# Refining an antibody Fv against a four-helix bundle protein

The target is a four-helix bundle protein from the Bacteroidota/Chlorobiota group, and the binder is an antibody Fv.

Target sequence: MHKVENLKIWTKSIALTKAVYLLIASLPKDEKFGLTSQIKRSAVSIPSNIAEGAGRNSNKEFKHFLSIANGSNYELHTQLLLLIELNLIHEEKVQPIIEQCIEIQKMNYVFQQKL

Starting design: VH: EVQLVESGGGLVQPGGSLRLSCAASGFMLGDLKMNWVRQAPGKGLEWVGEIKSRFNGGTTHYAESVKGRFTISRDDSKNSLYLQMNSLKTEDTAVYYCARLDALERDENGEFYGVSPWGQGTTVTVSS VL: DIVMTQTPLSLSVTPGQPASISCKSSQSLVAPGDHIALNWVLQKPGQSPQRLIYEASKRASGVPDRFSGSGSGTDFTLKISRVEAEDVGVYYCMQNYDLYTFGQGTKLEIK

Computed backbone of the complex, before any changes:
Amino acid sequence: MHKVENLKIWTKSIALTKAVYLLIASLPKDEKFGLTSQIKRSAVSIPSNIAEGAGRNSNKEFKHFLSIANGSNYELHTQLLLLIELNLIHEEKVQPIIEQCIEIQKMNYVFQQKL
Amino acid sequence: EVQLVESGGGLVQPGGSLRLSCAASGFMLGDLKMNWVRQAPGKGLEWVGEIKSRFNGGTTHYAESVKGRFTISRDDSKNSLYLQMNSLKTEDTAVYYCARLDALERDENGEFYGVSPWGQGTTVTVSS
Amino acid sequence: DIVMTQTPLSLSVTPGQPASISCKSSQSLVAPGDHIALNWVLQKPGQSPQRLIYEASKRASGVPDRFSGSGSGTDFTLKISRVEAEDVGVYYCMQNYDLYTFGQGTKLEIK
Repeated sequence: MHKVENLKIWTKSIALTKAVYLLIASLPKDEKFGLTSQIKRSAVSIPSNIAEGAGRNSNKEFKHFLSIANGSNYELHTQLLLLIELNLIHEEKVQPIIEQCIEIQKMNYVFQQKL
Repeated sequence: EVQLVESGGGLVQPGGSLRLSCAASGFMLGDLKMNWVRQAPGKGLEWVGEIKSRFNGGTTHYAESVKGRFTISRDDSKNSLYLQMNSLKTEDTAVYYCARLDALERDENGEFYGVSPWGQGTTVTVSS
Repeated sequence: DIVMTQTPLSLSVTPGQPASISCKSSQSLVAPGDHIALNWVLQKPGQSPQRLIYEASKRASGVPDRFSGSGSGTDFTLKISRVEAEDVGVYYCMQNYDLYTFGQGTKLEIK
């Protein structure tokens, strides 16, 4: 079992989720049923799966939940690119959050290799 | 520490070609949009072109003054940005900077700030 | 193409006094997501440019609070509340709404 508060990937994924919520708060109200809902779900799933994996009894299970978390991260990353592509939020506001996604993707992958 | 270092400038005749390089350290170039900006002697800053991140297709856009003559490329294995300049004109004489023009960094509170590294510049002189 | 026009092009200020620089764009810089795509950049003598202000009014990290930006739409202002000797250089506004365009620059000098 791993203490989640000692995991940088978890701490950074919490910060990522906060940044995503602040970012999408600027979206027009008429977008809230589609992409906004999917973005929130993907963002929250990252730290949630890391924490669930840390609470499991084996490194095999932990690695499994870490891979699910990274899957959600790639989904969020794609949805953030859609905000730019659909001209819903200017690239300058979105790009720093995409960088947070990429950092966590790389750290998660490396961490999985150590398990 | 984030750094950008340009190289490859020099003296070239009109109609000639030159390739500029920009080596990045402290971050991965391919993850970010990158720009070339130039400054003619005694003049202001002029945007030259951009290359988007690999996640945005790596597409390029150019100022009209250089379109068709200049090409921006990136080599992720060397973490380097390039500007290929062809059919050079005397008007292309300038200091050339590679730069991140958009705000890209976030502090510990998740707020981004305007640390946008610029290289030191490399000088291109186009003269007969 | 978005044209950026700065005034004045040159400014001479007594130390401790305020300074103000105007920038006008040929079209609105209000971008999707409540974003204002206007930046201020300073090039000190012999140095590479550095960002001062982004999103019209937000200071970059390490920029003193005597620098402030304001404006929306097409009209923007950079103010320095008390000019210091280290503030000497050329100030550029820059739009990043659609690609990038710089203003002509405003040279700030100490008299």

Every structure and every shift in binding described here comes from computation, not experiment. Numbering runs sequentially along each chain rather than by an antibody scheme. Binder residues are labelled heavy or light; all others belong to the target.

In the starting design, the heavy chain lies against the target's helices. Heavy Phe55 rests on His77, Leu81 and Ile102, heavy Asp31 and heavy Lys33 form salt bridges with Lys106 and Glu91 respectively, and CDR-H3 reaches Glu92, Pro96 and Gln100. The light chain holds the target loop from Asn87 to His90 through CDR-L1 and CDR-L3. This design is the first baseline, and any variant that improves on the baseline replaces it.

## Trial 1

With leucine in place of heavy Phe112 and serine in place of light Gly33, predicted binding is weaker. In the baseline, the CDR-H3 phenylalanine lies on Pro96, while the CDR-L1 glycine makes backbone hydrogen bonds with Ser26 and Lys93. The variant has no reliable pose, so the loss cannot be traced to either site.

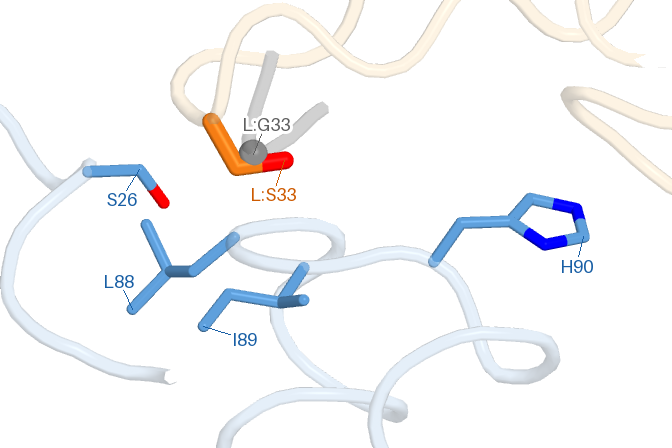
Serine (orange, new) in place of light Gly33 (gray, old), beside target Ser26, Leu88, Ile89 and His90 (blue). In every panel, a dashed line is a polar contact in that particular model; a bond that most other predictions lack is treated as absent in the text.

## Trial 2

Leucine in place of heavy Arg100 and tryptophan in place of heavy Asn109 send computed binding sharply down. Both sit in CDR-H3, where the arginine only grazes Glu99 and the asparagine has no stable target contact. These contacts do not explain the loss, and the variant cannot be placed confidently. A change in loop shape is one possibility.

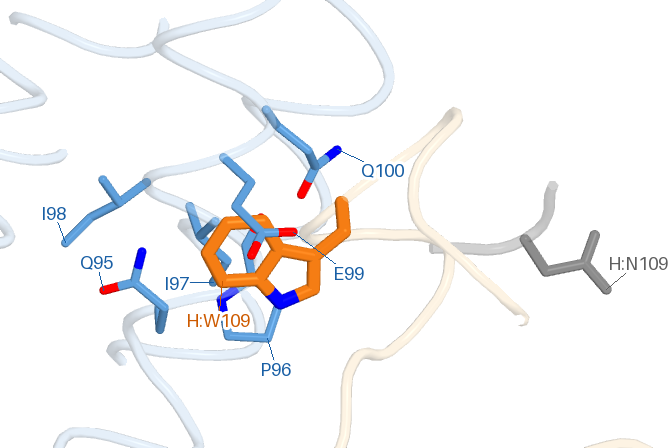
Tryptophan in place of heavy Asn109, overlaid on the baseline pose near target Gln95 to Gln100.

## Trial 3

Given tyrosine in place of heavy Asp31 and aspartate in place of light Gly33, predicted affinity decreases greatly. Heavy Asp31, in CDR-H1, pairs with Lys106, touches Ile102 and has a backbone hydrogen bond to Gln95. Tyrosine cannot keep the salt bridge, and the new aspartate may crowd the approach to Ser26. Without a dependable pose, both explanations remain inferences.

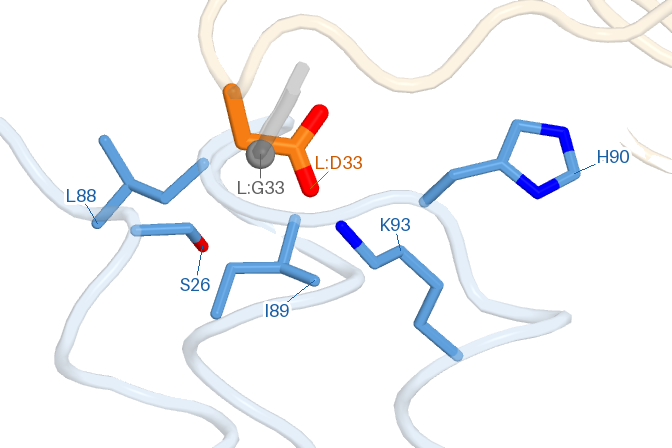
Aspartate in place of light Gly33, near target Ser26, Ile89 and Lys93.

## Trial 4

Isoleucine in place of heavy Asp31 and methionine in place of heavy Phe55 have a strongly negative predicted effect. The first removes the charge facing Lys106. The second trades a rigid CDR-H2 ring on His77, Leu81 and Ile102 for a flexible chain. Either could be costly, but the variant's position is too uncertain to show which.

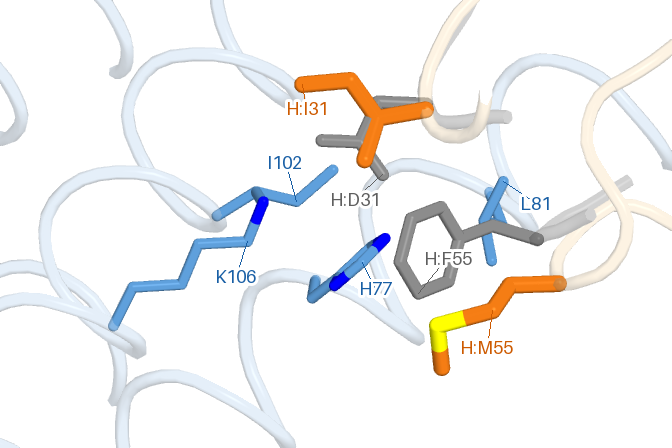
Isoleucine in place of heavy Asp31 and methionine in place of heavy Phe55, overlaid on the baseline pose with target His77, Leu81, Ile102 and Lys106.

## Trial 5

With tyrosine in place of heavy Phe55 and isoleucine in place of heavy Arg106, predicted binding is stronger. The CDR-H3 arginine engages only Gln100; isoleucine gives up the hydrogen bond there but packs against Ala19, Pro96, Ile97 and Gln100. Tyrosine keeps His77 and Ile102, though not Leu81. Nearby, heavy Leu104 gains contact with Glu92, and heavy Phe112 with Lys93.

A branched hydrocarbon plausibly suits this largely nonpolar patch better than a charged group, although neither substitution is tested alone. Both enter the baseline.

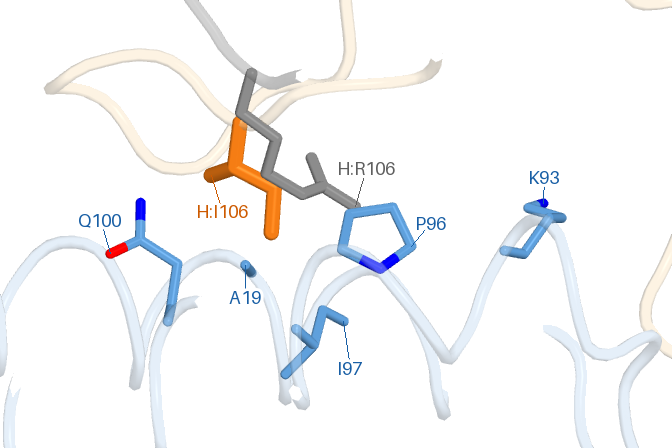
Isoleucine in place of heavy Arg106, with target Ala19, Pro96, Ile97 and Gln100.

## Trial 6

Glycine in place of heavy Asp102 makes computed binding go up. The CDR-H3 aspartate sits close to Glu91 and Glu92, acid against acid, whereas glycine merely brushes Glu92. That glutamate loses its contacts with heavy Leu104 and light His35, but gains a salt bridge to heavy Lys33 and a hydrogen bond to light Tyr100.

Relief of charge repulsion is the likely cause: removing a poorly matched side chain can be enough. The glycine is carried forward.

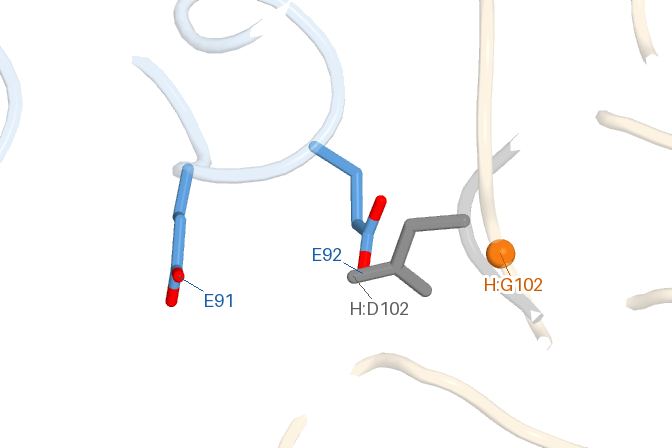
Glycine in place of heavy Asp102, beside target Glu91 and Glu92.

## Trial 7

Tyrosine in place of heavy Lys52, together with isoleucine in place of heavy Phe112, leaves predicted binding much weaker. The CDR-H2 lysine forms a salt bridge with Glu91, and the phenylalanine covers Pro96 and Ile97. No trustworthy pose emerges. Losing a positive charge beside the acidic patch is a plausible cause, but altered packing may contribute.

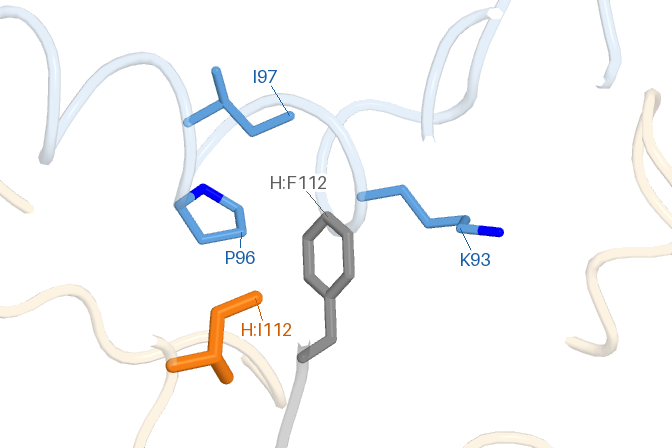
Isoleucine in place of heavy Phe112, overlaid on the baseline pose near target Lys93, Pro96 and Ile97.

## Trial 8

With arginine in place of heavy Asn56 and tyrosine in place of light His35, predicted affinity increases. The CDR-H2 asparagine only skims the target, but the longer, positive arginine bridges to both Glu85 and Glu91. In CDR-L1, tyrosine extends the histidine's contact with His90 to include Glu92 and Lys93. Heavy Tyr55 also reaches Leu81.

Charge pairing and broader packing may both help, and the two substitutions join the baseline together.

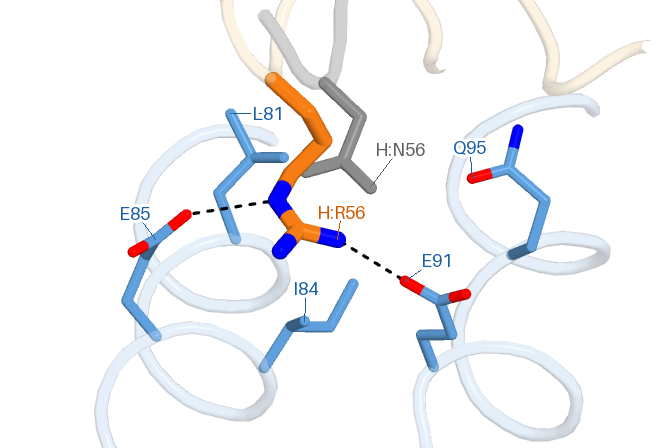
Arginine in place of heavy Asn56, with target Leu81, Glu85 and Glu91.

## Trial 9

For leucine in place of heavy Tyr55 and phenylalanine in place of light Tyr35, the predicted effect is negative. Leucine holds His77 and Ile102 but loses Leu81, while phenylalanine keeps the tyrosine's partners. Backbone hydrogen bonds from heavy Asp31 to Gln95 and from light Asn96 to His90 also disappear. The smaller leucine is a reasonable suspect, though the missing light-chain hydroxyl may matter too.

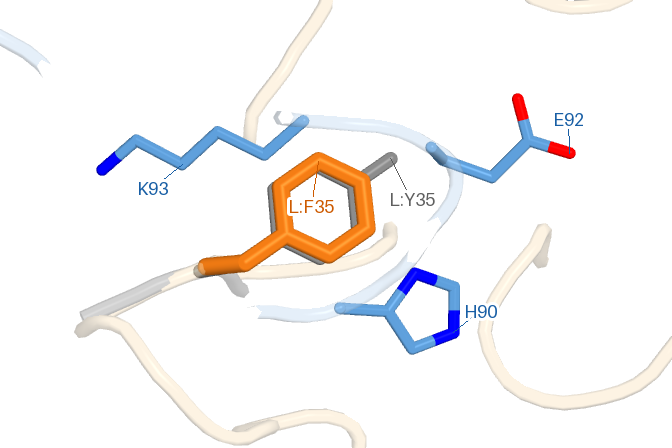
Phenylalanine in place of light Tyr35, beside target His90, Glu92 and Lys93.

## Trial 10

Tyrosine in place of heavy Asp107 leaves computed binding about level. The CDR-H3 aspartate scarcely reaches Ala15. Tyrosine settles on Ala19, but heavy Ile106 loses Ala19 and Ile97, and heavy Asn109 loses its backbone hydrogen bond to Lys18. The new contact seems to come at its neighbors' expense, and the baseline stands.

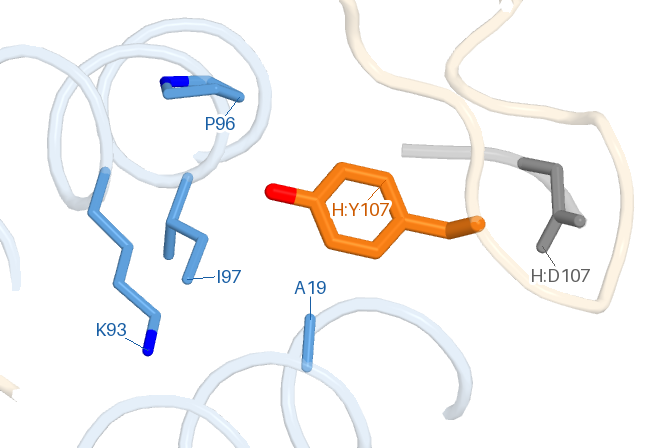
Tyrosine in place of heavy Asp107, near target Ala19, Pro96 and Ile97.

## Trial 11

With threonine in place of heavy Tyr55 and asparagine in place of heavy Gly110, computed binding goes down. Threonine hardly reaches His77 and Leu81 and gives up Ile102. The CDR-H3 asparagine, like the glycine, only grazes the helix around Ala19, although heavy Ile106 loses Ala19 and Ile97. Alongside the methionine and leucine variants, this suggests that heavy position 55 prefers an aromatic ring.

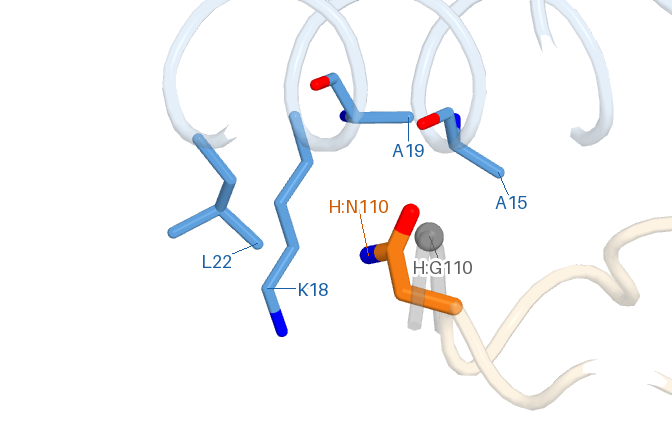
Asparagine in place of heavy Gly110, facing target Ala15, Lys18, Ala19 and Leu22.

## Trial 12

Histidine in place of heavy Ala103 and methionine in place of light Pro32 have a roughly neutral predicted effect. The CDR-H3 alanine just brushes Glu92, whereas histidine hydrogen-bonds to Glu99. In CDR-L1, methionine retains Ile89 and the backbone bond to His90 but lets go of Asn87 and Leu88. Gains and losses may cancel, and neither substitution is kept.

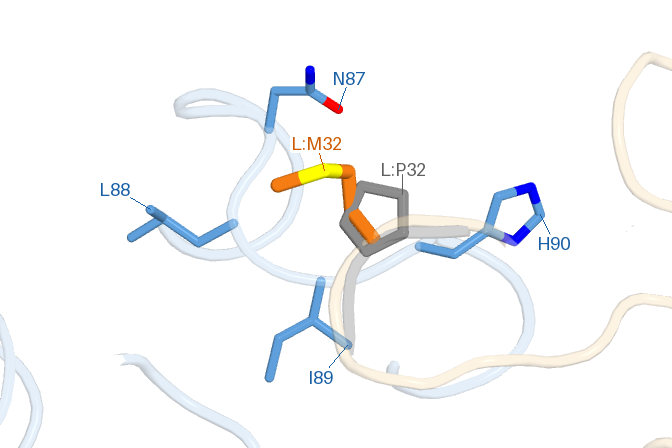
Methionine in place of light Pro32, along target Asn87 to His90.

## Trial 13

With asparagine in place of heavy Phe112, predicted affinity is essentially unchanged. The ring covers Ala19, Pro96 and Ile97, while asparagine touches only Pro96. The ring thus appears dispensable in this baseline, perhaps because heavy Ile106 covers the same patch. That shifts suspicion toward the partner substitutions in trials 1 and 7, although their baselines and replacements differ. Phenylalanine stays.

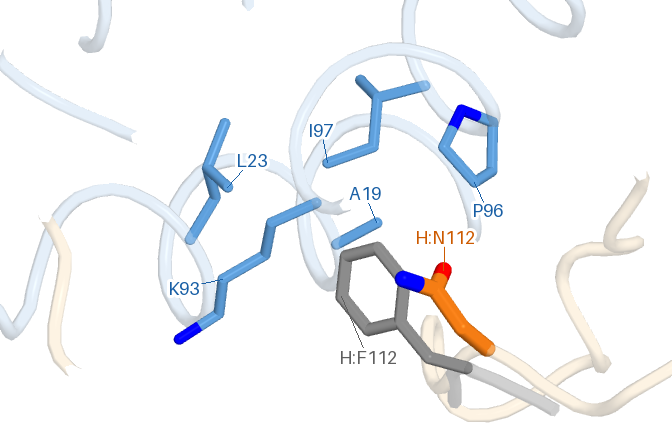
Asparagine in place of heavy Phe112, near target Ala19, Pro96 and Ile97.

## Trial 14

Arginine in place of light Tyr35 makes predicted binding far weaker. Arginine still lies against His90, Glu92 and Lys93, and even adds a hydrogen bond to His90. However, light Gly33 loses its backbone bond to Lys93, and light Asp34 parts from Ser26. A flexible positive side chain near Lys93 may unsettle CDR-L1 in a way that the rings tried here do not. An extra hydrogen bond is no guarantee of improvement.

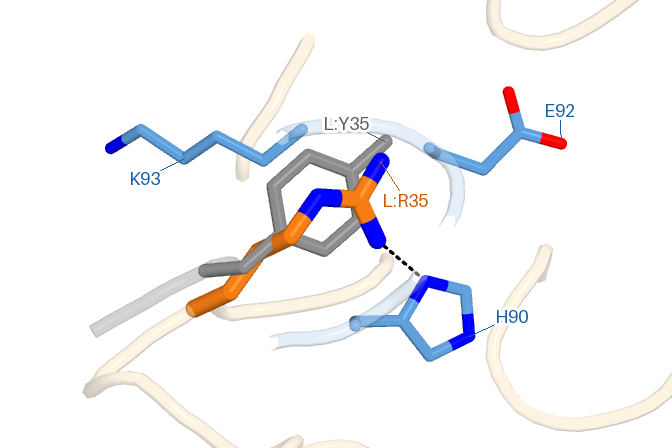
Arginine in place of light Tyr35, with target His90, Glu92 and Lys93.

## Trial 15

Given tyrosine in place of heavy Ile106 and isoleucine in place of light Gly33, predicted affinity decreases. Tyrosine touches Pro96 and Gln100 but misses Ala19 and Ile97. The light-chain isoleucine leans on Ser26 without the glycine's backbone hydrogen bonds to Ser26 and Lys93. Both sites appear to accommodate extra bulk poorly, though their contributions cannot be separated.

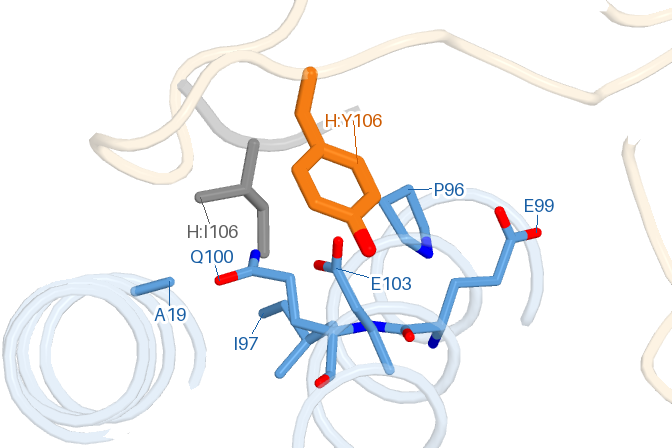
Tyrosine in place of heavy Ile106, near target Ala19, Pro96, Ile97 and Gln100.

## Trial 16

Histidine in place of heavy Leu32 leaves predicted binding much the same. Both side chains rest on Glu99 from CDR-H1, and histidine adds a hydrogen bond to it. Meanwhile, heavy Arg54 comes near the like-charged Lys106, and heavy Glu111 loses its salt bridge to Lys18. These changes may offset the new bond. The baseline keeps leucine.

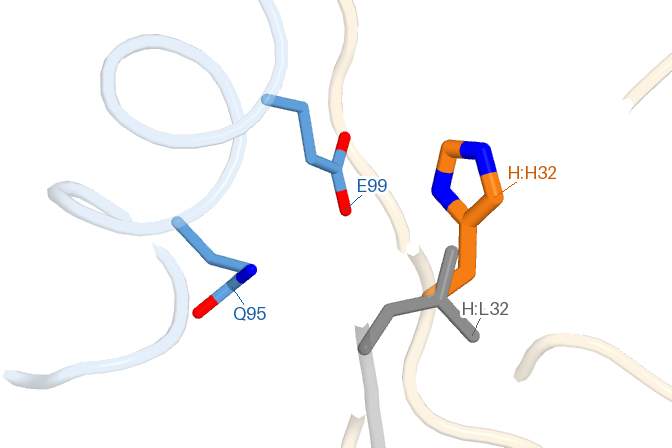
Histidine in place of heavy Leu32, beside target Gln95 and Glu99.

## Trial 17

Lysine in place of heavy Arg56 and valine in place of light Gly33 have a negative predicted effect. Lysine pairs with Glu85 but not Glu91, perhaps because it lacks arginine's broad guanidinium group. Valine packs against Ser26, Leu27 and Ile89 but forfeits the glycine's backbone hydrogen bonds. Every variant replacing this glycine fares worse, though each also carries a second substitution.

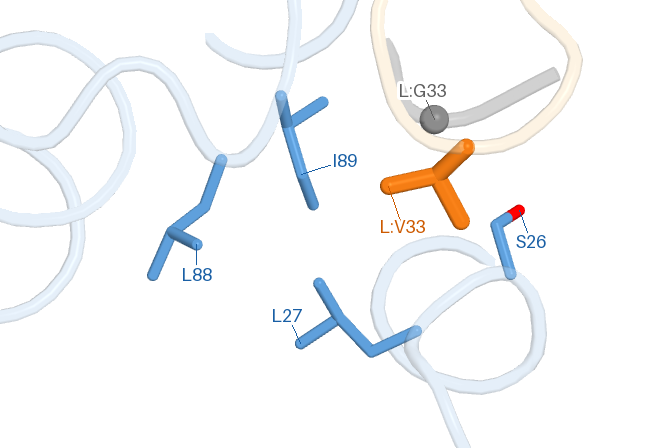
Valine in place of light Gly33, among target Ser26, Leu27, Leu88 and Ile89.

## The resulting design

The best design is the baseline set in trial 8, with predicted binding far stronger than that of the start. It carries heavy Tyr55, heavy Arg56, heavy Gly102, heavy Ile106 and light Tyr35, and its interface is modelled with confidence.

Final design: VH: EVQLVESGGGLVQPGGSLRLSCAASGFMLGDLKMNWVRQAPGKGLEWVGEIKSRYRGGTTHYAESVKGRFTISRDDSKNSLYLQMNSLKTEDTAVYYCARLGALEIDENGEFYGVSPWGQGTTVTVSS VL: DIVMTQTPLSLSVTPGQPASISCKSSQSLVAPGDYIALNWVLQKPGQSPQRLIYEASKRASGVPDRFSGSGSGTDFTLKISRVEAEDVGVYYCMQNYDLYTFGQGTKLEIK

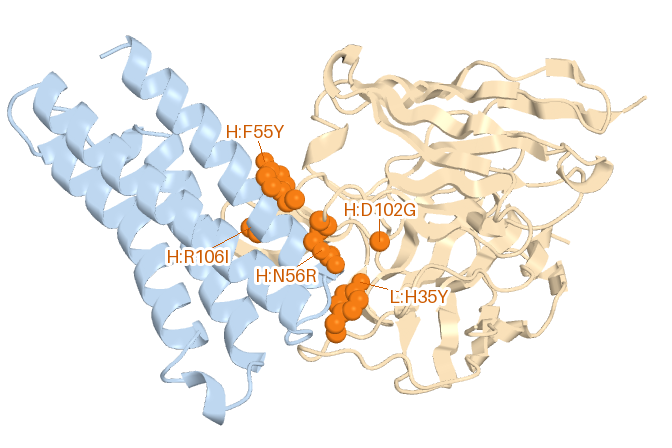
The final complex, with the target in pale blue, the binder in pale orange and side chains that differ from the start as orange spheres.

## What the target wants from a binder

Around the acidic Glu85, Glu91 and Glu92, the predictions favor positive side chains, supplied by heavy Lys33, heavy Lys52 and heavy Arg56. They also favor glycine over an acid at heavy position 102, the only gain isolated by a single substitution. Opposite Lys106 the charge preference appears to reverse, and heavy Asp31 is best retained.

Two patches call for packing. On the evidence of paired substitutions, the predictions favor an aromatic ring at heavy position 55, over His77, Leu81 and Ile102, and a branched nonpolar residue at heavy position 106, over Ala19, Pro96 and Ile97. Near His90, they favor tyrosine at light position 35 and glycine at light position 33, which preserves the backbone hydrogen bonds to Ser26 and Lys93.

The changes to avoid are arginine at light position 35, a side chain at light position 33, loss of the ring at heavy position 55 and removal of salt bridges to Glu91. Adding contacts at heavy positions 32, 103 and 107 brings no clear predicted benefit in the variants tried.